# Mutating a minibinder against a bacterial N-acetyltransferase

A histidine on one of the target's helices stood out at this site, with the binder's side chains gathered around its ring. The target was an N-acetyltransferase from the Terrabacteria group, possibly one domain of a larger protein, and the binder was a 93-residue minibinder. Every structure and binding outcome here was computed, and nothing was measured.

Target: MGLTLRAARPGEAAELTELVMRSKAHWGYDEEFLDRVRPALTVGDHQLPTTVVAEYDGREAGVATLIGEPPEGELDLLFVDPWAIGLGIGKALFLDSLDRARLRGFTRLLIESDPYAEEFYLHMGAVRIGETVSSATGRSLPLLAYEV

Starting binder: QIDPFERIYEFFSEVDPNEEFSEKGGEAFLEVFNKWENGEIDLYGEEAREKFVEIFKEKMKDNPELLAKYSLEELWDYALDAYVETKYPPGVR

The two are predicted to dock like this:
């Protein structure tokens, strides 16, 4: 009952990708944009062992993935399914990612934020350190860092 | 689409079943939010938390025993979490 976190299971890549795409679409991006970002936001089978899934009342609600090599990590994915927005899923996944980052020996976690999501990360304590250019769309993205 | 302010009133109703509590908790949150929008205070600082506590106590001055059951500072922190997560759900790239 309530919120739990678990590792992704074999066979979940496609449904987790659809969760990510539903979350991305929440901000109103058009189909052309969503098609363009989809490859960068696709969950691969090889990523499942290091992908964390949030469940709320037994239903999949969010997903997060860390990548990188010490000392510098990247928050590769952090998304909440629209039905579960406002239930604490994002914060839980973010805090879990920080714990995993510490265990992996990261001293800093980089975040290439969706522009619409920047305020979430600032609220969590990340700091804007600049900007980066999306290879998928060419748009400028907030680049944030969290000192782990 | 989820309305962040509707979520705030919902949050306070989850804390306590008293209708005045949820109504005035939401109103107190909104007053602090408006001060931030007007450039009067920093939303993520101690000033906002202190202002919320001040306003909520004033709005509930006829029923202070109800407020005494809670840490109003923690309620501000949780309410702000709910607002931010609803308005700005996480995402990358």
């Amino acid at each position: 009952m309530g919120l739990t976190l678990r590792a992704a299971r074999p066979g979940e890549a496609a449904e987790l990708t659809e969760l990510v795409m539903r979350s991305k679409a929440h901000w109103g991006y058009d189909e052309e944009f969503l098609d363009r970002v989809r490859p960068a936001l696709t969950v691969g089978d090889h990523q499942l062992p290091t992908t964390v899934v949030a469940e709320y009342d037994g239903r999949e609600a969010g997903v997060a993935t860390l990548i990188g090599e010490p000392p510098e990590g990247e928050l590769d994915l952090l998304f909440v399914d629209p039905w579960a927005i406002g239930l604490g899923i994002g914060k839980a996944l973010f805090l879990d990612s920080l714990d995993r980052a510490r265990l992996r020996g990261f001293t800093r976690l980089l975040i290439e934020s969706d522009p619409y999501a920047e305020e979430f990360y600032l609220h969590m304590g990340a700091v804007r350190i600049g900007e980066t250019v999306s290879s998928a769309t060419g748009r400028s993205l907030p680049l944030l860092a969290y000192e782990v | 689409q989820i309305d962040p302010f509707e979520r705030i009133y919902e949050f306070f109703s989850e804390v306590d079943p008293n209708e005045e509590f949820s109504e005035k908790g939401g109103e107190a949150f909104l007053e602090v939010f408006n001060k931030w929008e007007n450039g009067e205070i920093d939303l993520y600082g101690e000033e906002a938390r202190e202002k919320f506590v001040e306003i909520f106590k004033e709005k509930m001055k006829d029923n202070p025993e109800l407020l005494a059951k809670y840490s109003l500072e923690e309620l501000w922190d949780y309410a702000l979490d709910a607002y931010v997560e609803t308005k700005y759900p996480p995402g990358v790239r």

The histidine was the target's H123, met by the binder's Y44 and by L80, D81 and V84 of helix 5. Beyond that helix, the binder's tail, Y88 to R93, ran across the target's F120 and alongside its strands. Each variant was made from the best design so far, called the working design, and compared with it.

## 1. E85W

After E85W, the predicted affinity for the target was much lower. The binder's E85, on helix 5, had hydrogen-bonded to the backbone of target G88 and packed against G88 and F120. With tryptophan, no reliable complex emerged. A carboxylate suits exposed backbone NH groups, whereas an indole probably crowded the loop and could not replace that bond.

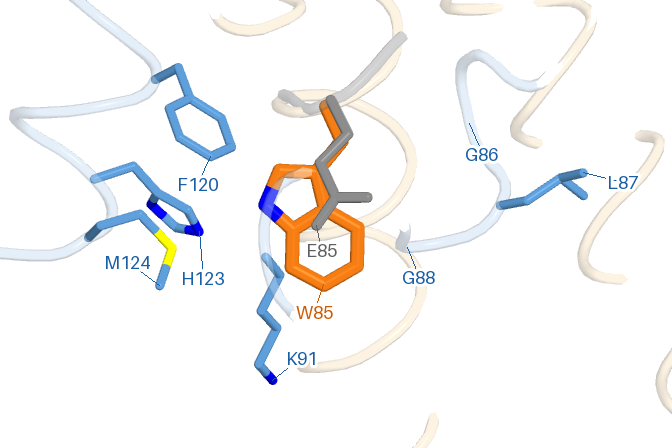
E85W near target G88, F120 and H123, with the old side chain gray, the new one orange and target residues blue. Here and below, any dashes link polar atoms that lie close in one sampled model; only those that persist from model to model count as bonds in the text.

## 2. R7Q/Y44F

R7Q/Y44F was evaluated for its effect on binding, and the computed call was unfavorable. On binder helix 1, glutamine preserved the arginine's hydrogen bond to the backbone of target G86. At loop position 44, phenylalanine still lay against target H123 but lacked the hydroxyl that had bonded to E119. Losing a polar contact there may have mattered, though so may losing the arginine's charge.

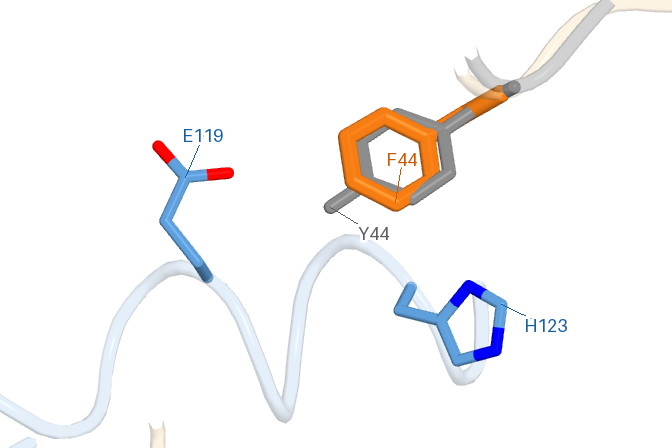
Y44F beside target E119 and H123.

## 3. Y88I/V92L

What Y88I/V92L did to predicted binding was weaken it sharply. In the binder's tail, Y88 had rested on target E119 and F120, while V92 had touched L77 and F79 and bonded to K24 through its backbone. The variant could not be placed with confidence. Both replacements were hydrophobic, which suggested that shape mattered, but their effects could not be separated.

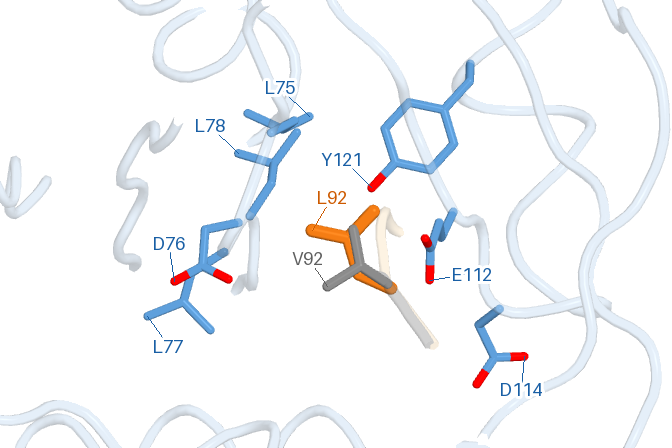
V92L among target L77, L78, D114 and Y121.

## 4. Y88V

After Y88V, the modelled affinity was far lower. Valine still touched target E119 and F120 and added A117, while the binder's E85 lost its packing on F120. A short, branched side chain probably covered this helix surface less well than a flat ring, and the isoleucine tried earlier may have shared that problem.

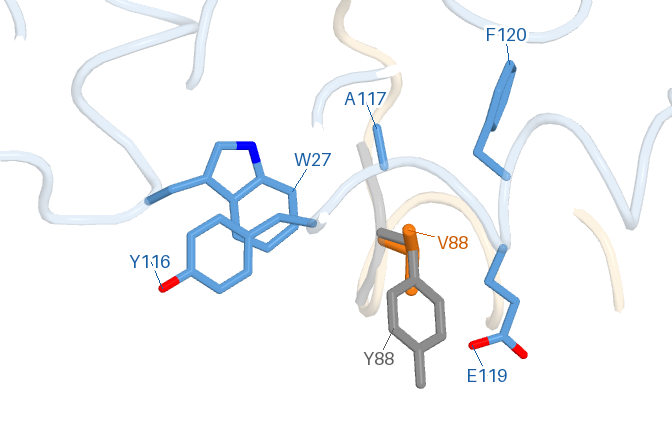
Y88V against target A117, E119 and F120.

## 5. P90M/G91F

P90M/G91F was evaluated, and the prediction was strongly unfavorable. The binder's P90 had nestled among target L78, V80, G90 and F120. Its neighbor G91 had made backbone hydrogen bonds with the main chain of target L78 and D114, and with Y121. No dependable binding mode remained, plausibly because this close-fitting stretch could not hold the added bulk at one or both positions.

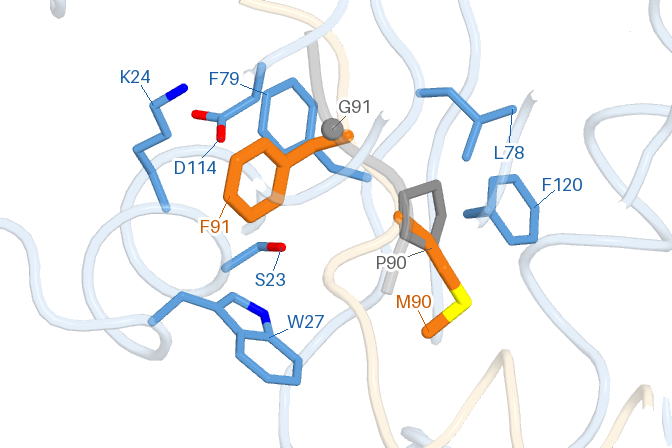
P90M/G91F near target W27, L78, F79, D114 and F120.

## 6. D81A/V84F

What D81A/V84F did to computed binding was weaken it greatly, leaving the complex uncertain. On helix 5, the binder's D81 had formed a salt bridge with target K91 and a hydrogen bond to H123, and V84 had leaned on the same histidine. Alanine could make neither polar interaction, and phenylalanine needed more room than valine. Either could have been responsible.

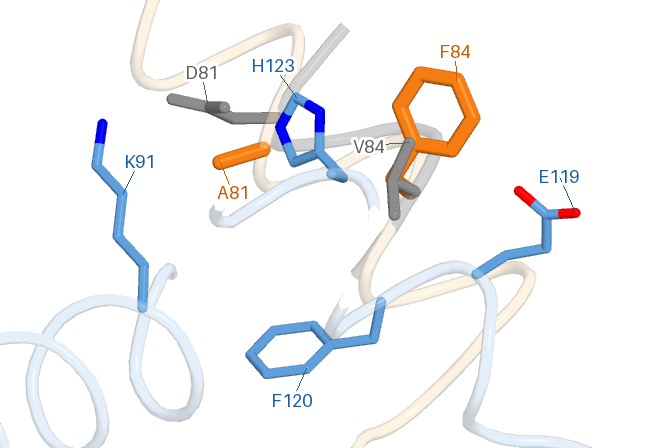
D81A/V84F beside target K91, F120 and H123.

## 7. G91K

After G91K, the expected affinity was much lower. The lysine bonded to the backbone of target S23 and lay against K24, W27, F79 and D114. Its own backbone kept the bonds to D114 and Y121 but lost the one to L78. Making room for a side chain probably pushed the tail off the target's strand, and the new contacts did not compensate.

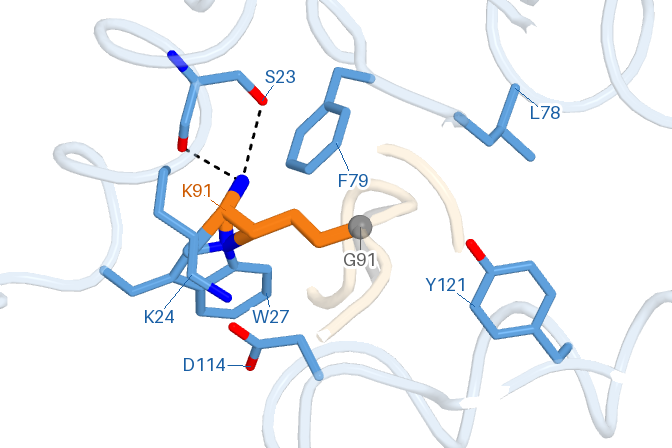
G91K among target S23, K24, W27, L78 and D114.

## 8. W36H

W36H was evaluated, and the predicted effect on binding was favorable. Position 36, on binder helix 2, made no lasting contact with the target as either tryptophan or histidine, so the interface did not explain the gain. An effect on the binder's own fold was possible. W36H entered the working design.

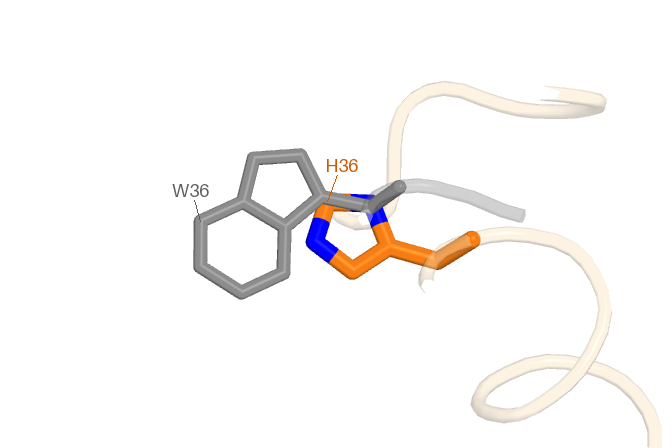
W36H, with no target residue close enough to be drawn.

## 9. V84T/P90A

What V84T/P90A did to modelled binding was weaken it. Threonine, similar in shape to valine, stayed against target H123. Alanine kept the proline's contacts with target L78 and F120 but no longer reached V80, and the binder's Y44 lost its bond to E119. An underfilled pocket or a more flexible tail could explain the drop, though the threonine may also have contributed.

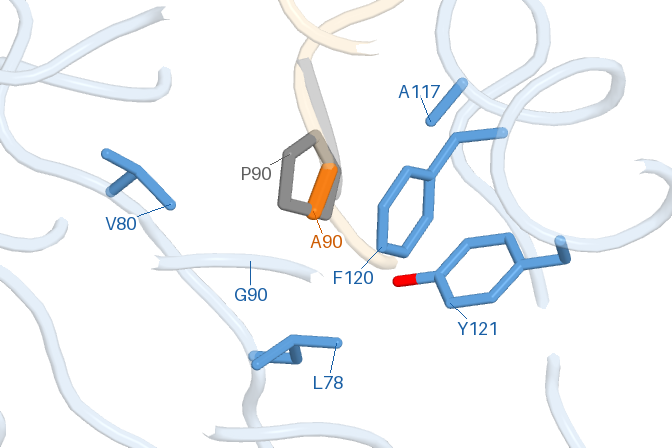
P90A facing target L78, V80 and F120.

## 10. E85Y

After E85Y, the predicted affinity fell steeply. The glutamate's hydrogen bond to the backbone of target G88 disappeared, and the tyrosine lay instead against K91, F120, H123 and M124. The binder's D81 lost its packing on target K91, and R7 switched its backbone partner from target G86 to I85. Together with E85W, this suggested that aromatic packing was a poor substitute for a carboxylate facing the loop.

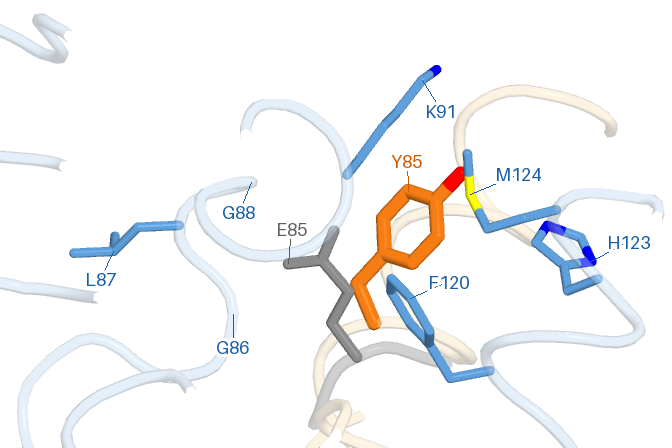
E85Y near target G88, K91, F120, H123 and M124.

## 11. G91V

G91V was evaluated, and the computed call was unfavorable, though less severely than for lysine. Valine packed against target K24, W27, F79 and D114 and kept the backbone bond to D114, but the bonds to L78 and Y121 were gone. The binder's R93 also lost its salt bridge with target E74. Glycine's value seemed to lie in letting the main chain approach closely.

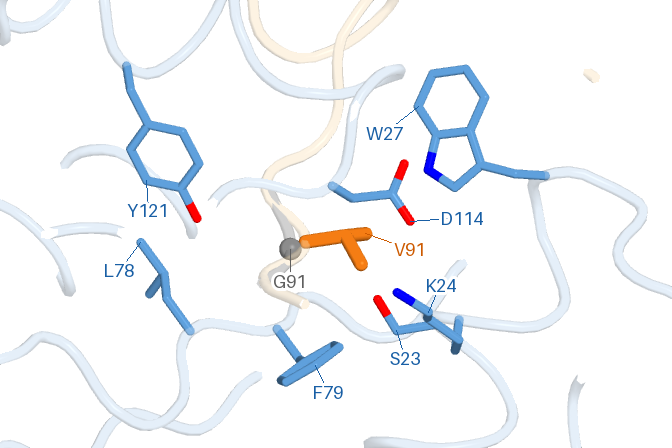
G91V among target K24, W27, L78, F79 and D114.

## 12. A82T

What A82T did to predicted binding was strengthen it. On binder helix 5, the old and new residues alike only grazed target G86. Elsewhere, the binder's P90 gained contact with target G90, while Y44 lost its packing on H123. The tail may have settled a little differently, but the contacts gave no clear reason. A82T joined W36H in the working design.

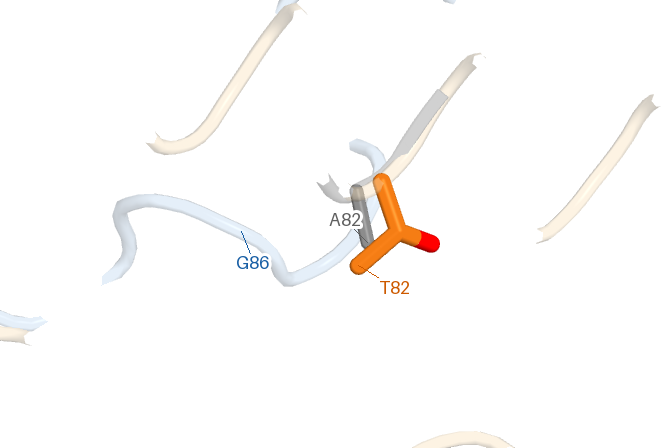
A82T near target G86.

## 13. L66V

After L66V, the expected affinity was about the same. Neither leucine nor valine at this helix 4 position of the binder held a contact with the target. The binder's Y88 picked up packing on target F120 without evident benefit, and the mutation was not kept.

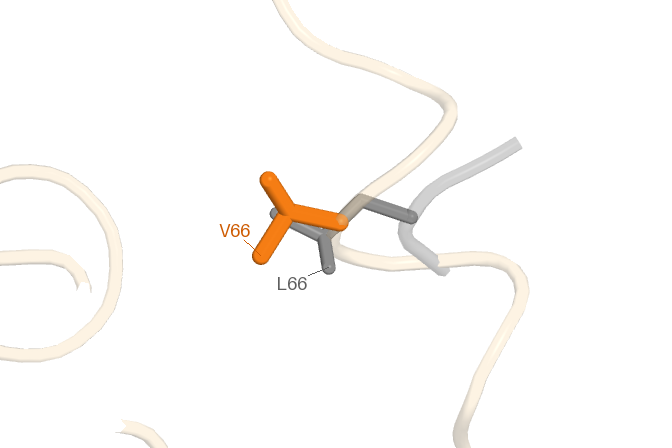
L66V, with no target residue within drawing range.

## 14. P90W/R93W

P90W/R93W was evaluated, and the prediction was strongly unfavorable, with no trustworthy placement on the target. The binder's terminal R93 had formed salt bridges with target E74 and D76 and packed against L41 and L141. It had also bonded to the backbones of target A40 and D76 and, through its own backbone, to K24, E112 and R139. Tryptophan offered no charge for the acidic patch, and the other indole probably overfilled the proline's pocket. Neither mutation was tested alone.

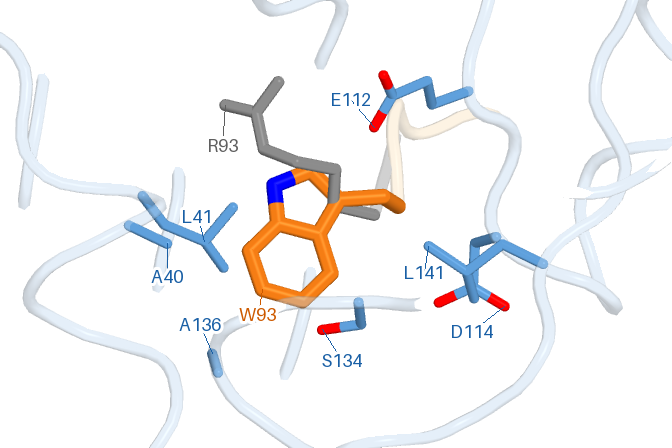
R93W near target A40, L41, E112 and L141.

## 15. Q1E

What Q1E did to computed binding was leave it essentially as it was. The binder's first residue lost its hydrogen bond to target H26, while R7 traded its bond to the G86 backbone for bonds to W83 and I85 and packing on L87. The H26 contact appeared dispensable, or was offset by that shift. Q1 was retained.

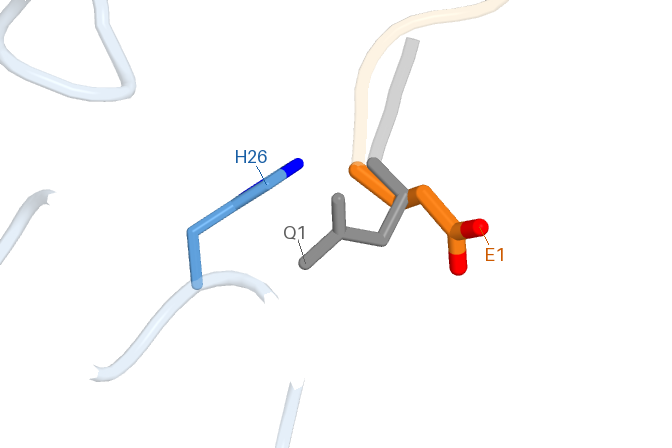
Q1E beside target H26.

## 16. E50K

After E50K, the modelled affinity was about the same. The charge reversal lay on binder helix 3, where neither residue engaged the target consistently, which probably explained the indifference. The working design stayed unchanged.

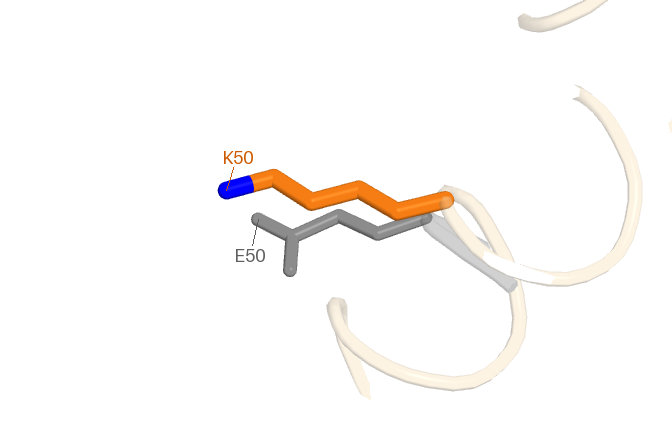
E50K, with no target residue near enough to show.

## 17. E19P/Y44E

E19P/Y44E was evaluated, and the predicted effect was favorable. Position 19, on binder helix 2, stayed clear of the target. At position 44, the tyrosine's bond to target E119 gave way to a glutamate that hydrogen-bonded to H123 and packed against it. Read with Y44F, this suggested that a polar partner for that helix helped and that it need not bond to E119. The proline could also have contributed, and both mutations were carried forward.

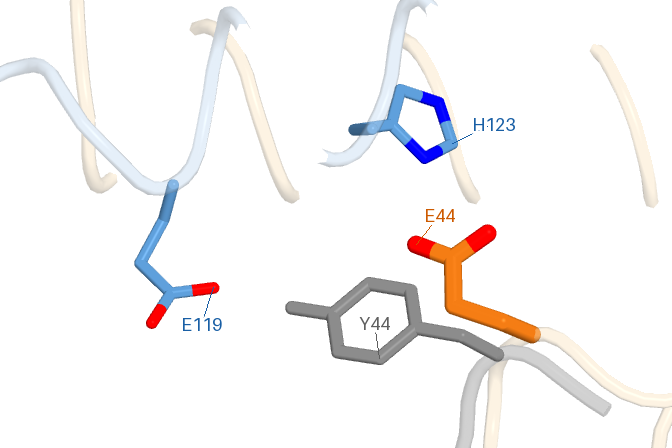
Y44E beside target E119 and H123.

## 18. R7Y/P90L

What R7Y/P90L did to predicted binding was weaken it markedly. Tyrosine packed on target I85 and G86 but lacked the arginine's bond to the G86 backbone. Leucine kept target V80 and F120 while losing the proline's contacts with L78, G90 and Y121. The binder's E85 also lost a bond to the backbone of target I89, and P89 left I85 and gained Y116. The tail had probably been unseated, although the two mutations could not be judged apart.

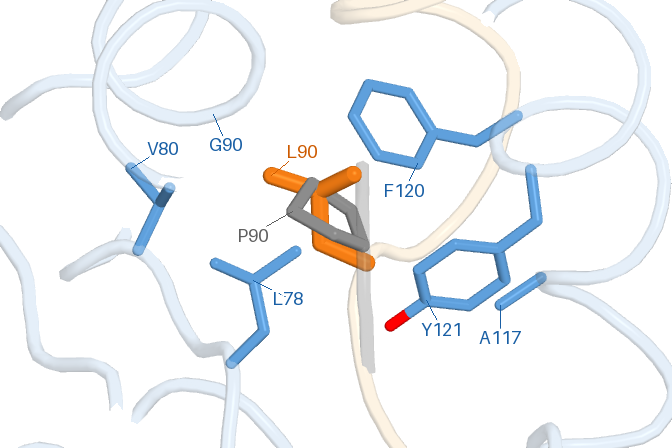
P90L among target L78, V80, G90, F120 and Y121.

## The resulting design

The best design carried E19P/W36H/Y44E/A82T. It was predicted to bind far better than the starting binder, with a confidently modelled interface.

Final binder: QIDPFERIYEFFSEVDPNPEFSEKGGEAFLEVFNKHENGEIDLEGEEAREKFVEIFKEKMKDNPELLAKYSLEELWDYALDTYVETKYPPGVR

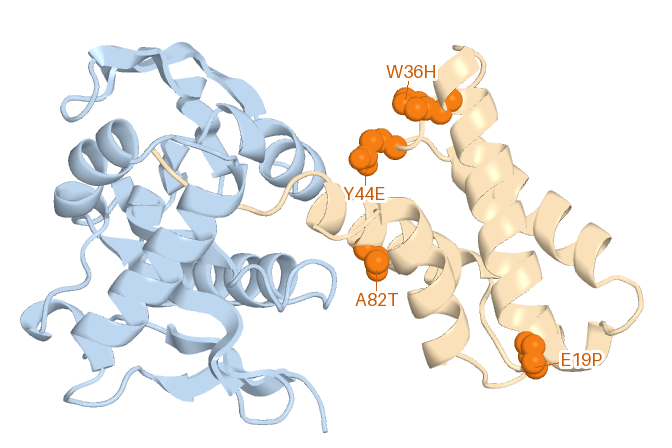
The whole final complex, with the target pale blue, the binder pale orange and the side chains that differ from the start as orange spheres.

## What this target wants from a binder

The predictions favored a tail that lay close against the target. Glycine at binder position 91 allowed backbone bonds to target L78, D114 and Y121, and tyrosine at 88 did much better than valine against the E119 helix. Proline at 90 fitted the pocket around target L78, V80 and F120, valine at 92 met F79, and arginine at 93 matched acidic E74 and D76. Those last three preferences rested only on paired mutations.

Outside the tail, the models favored glutamate at binder position 85 for the backbone of target G88 to G90. With less certainty, they favored aspartate at 81 for target K91 and H123, a compact hydrophobic residue at 84, a hydrogen-bonding side chain such as glutamate at 44, and arginine at 7 for the G86 loop.

The changes to avoid, by these predictions, were aromatics at binder position 85, side chains at 91, a small branched residue at 88 and probably any replacement of P90. Extra packing repeatedly failed to make up for lost hydrogen bonds involving the backbone. The predicted gains left the tail's sequence intact, and those from W36H and A82T came at positions with little or no target contact.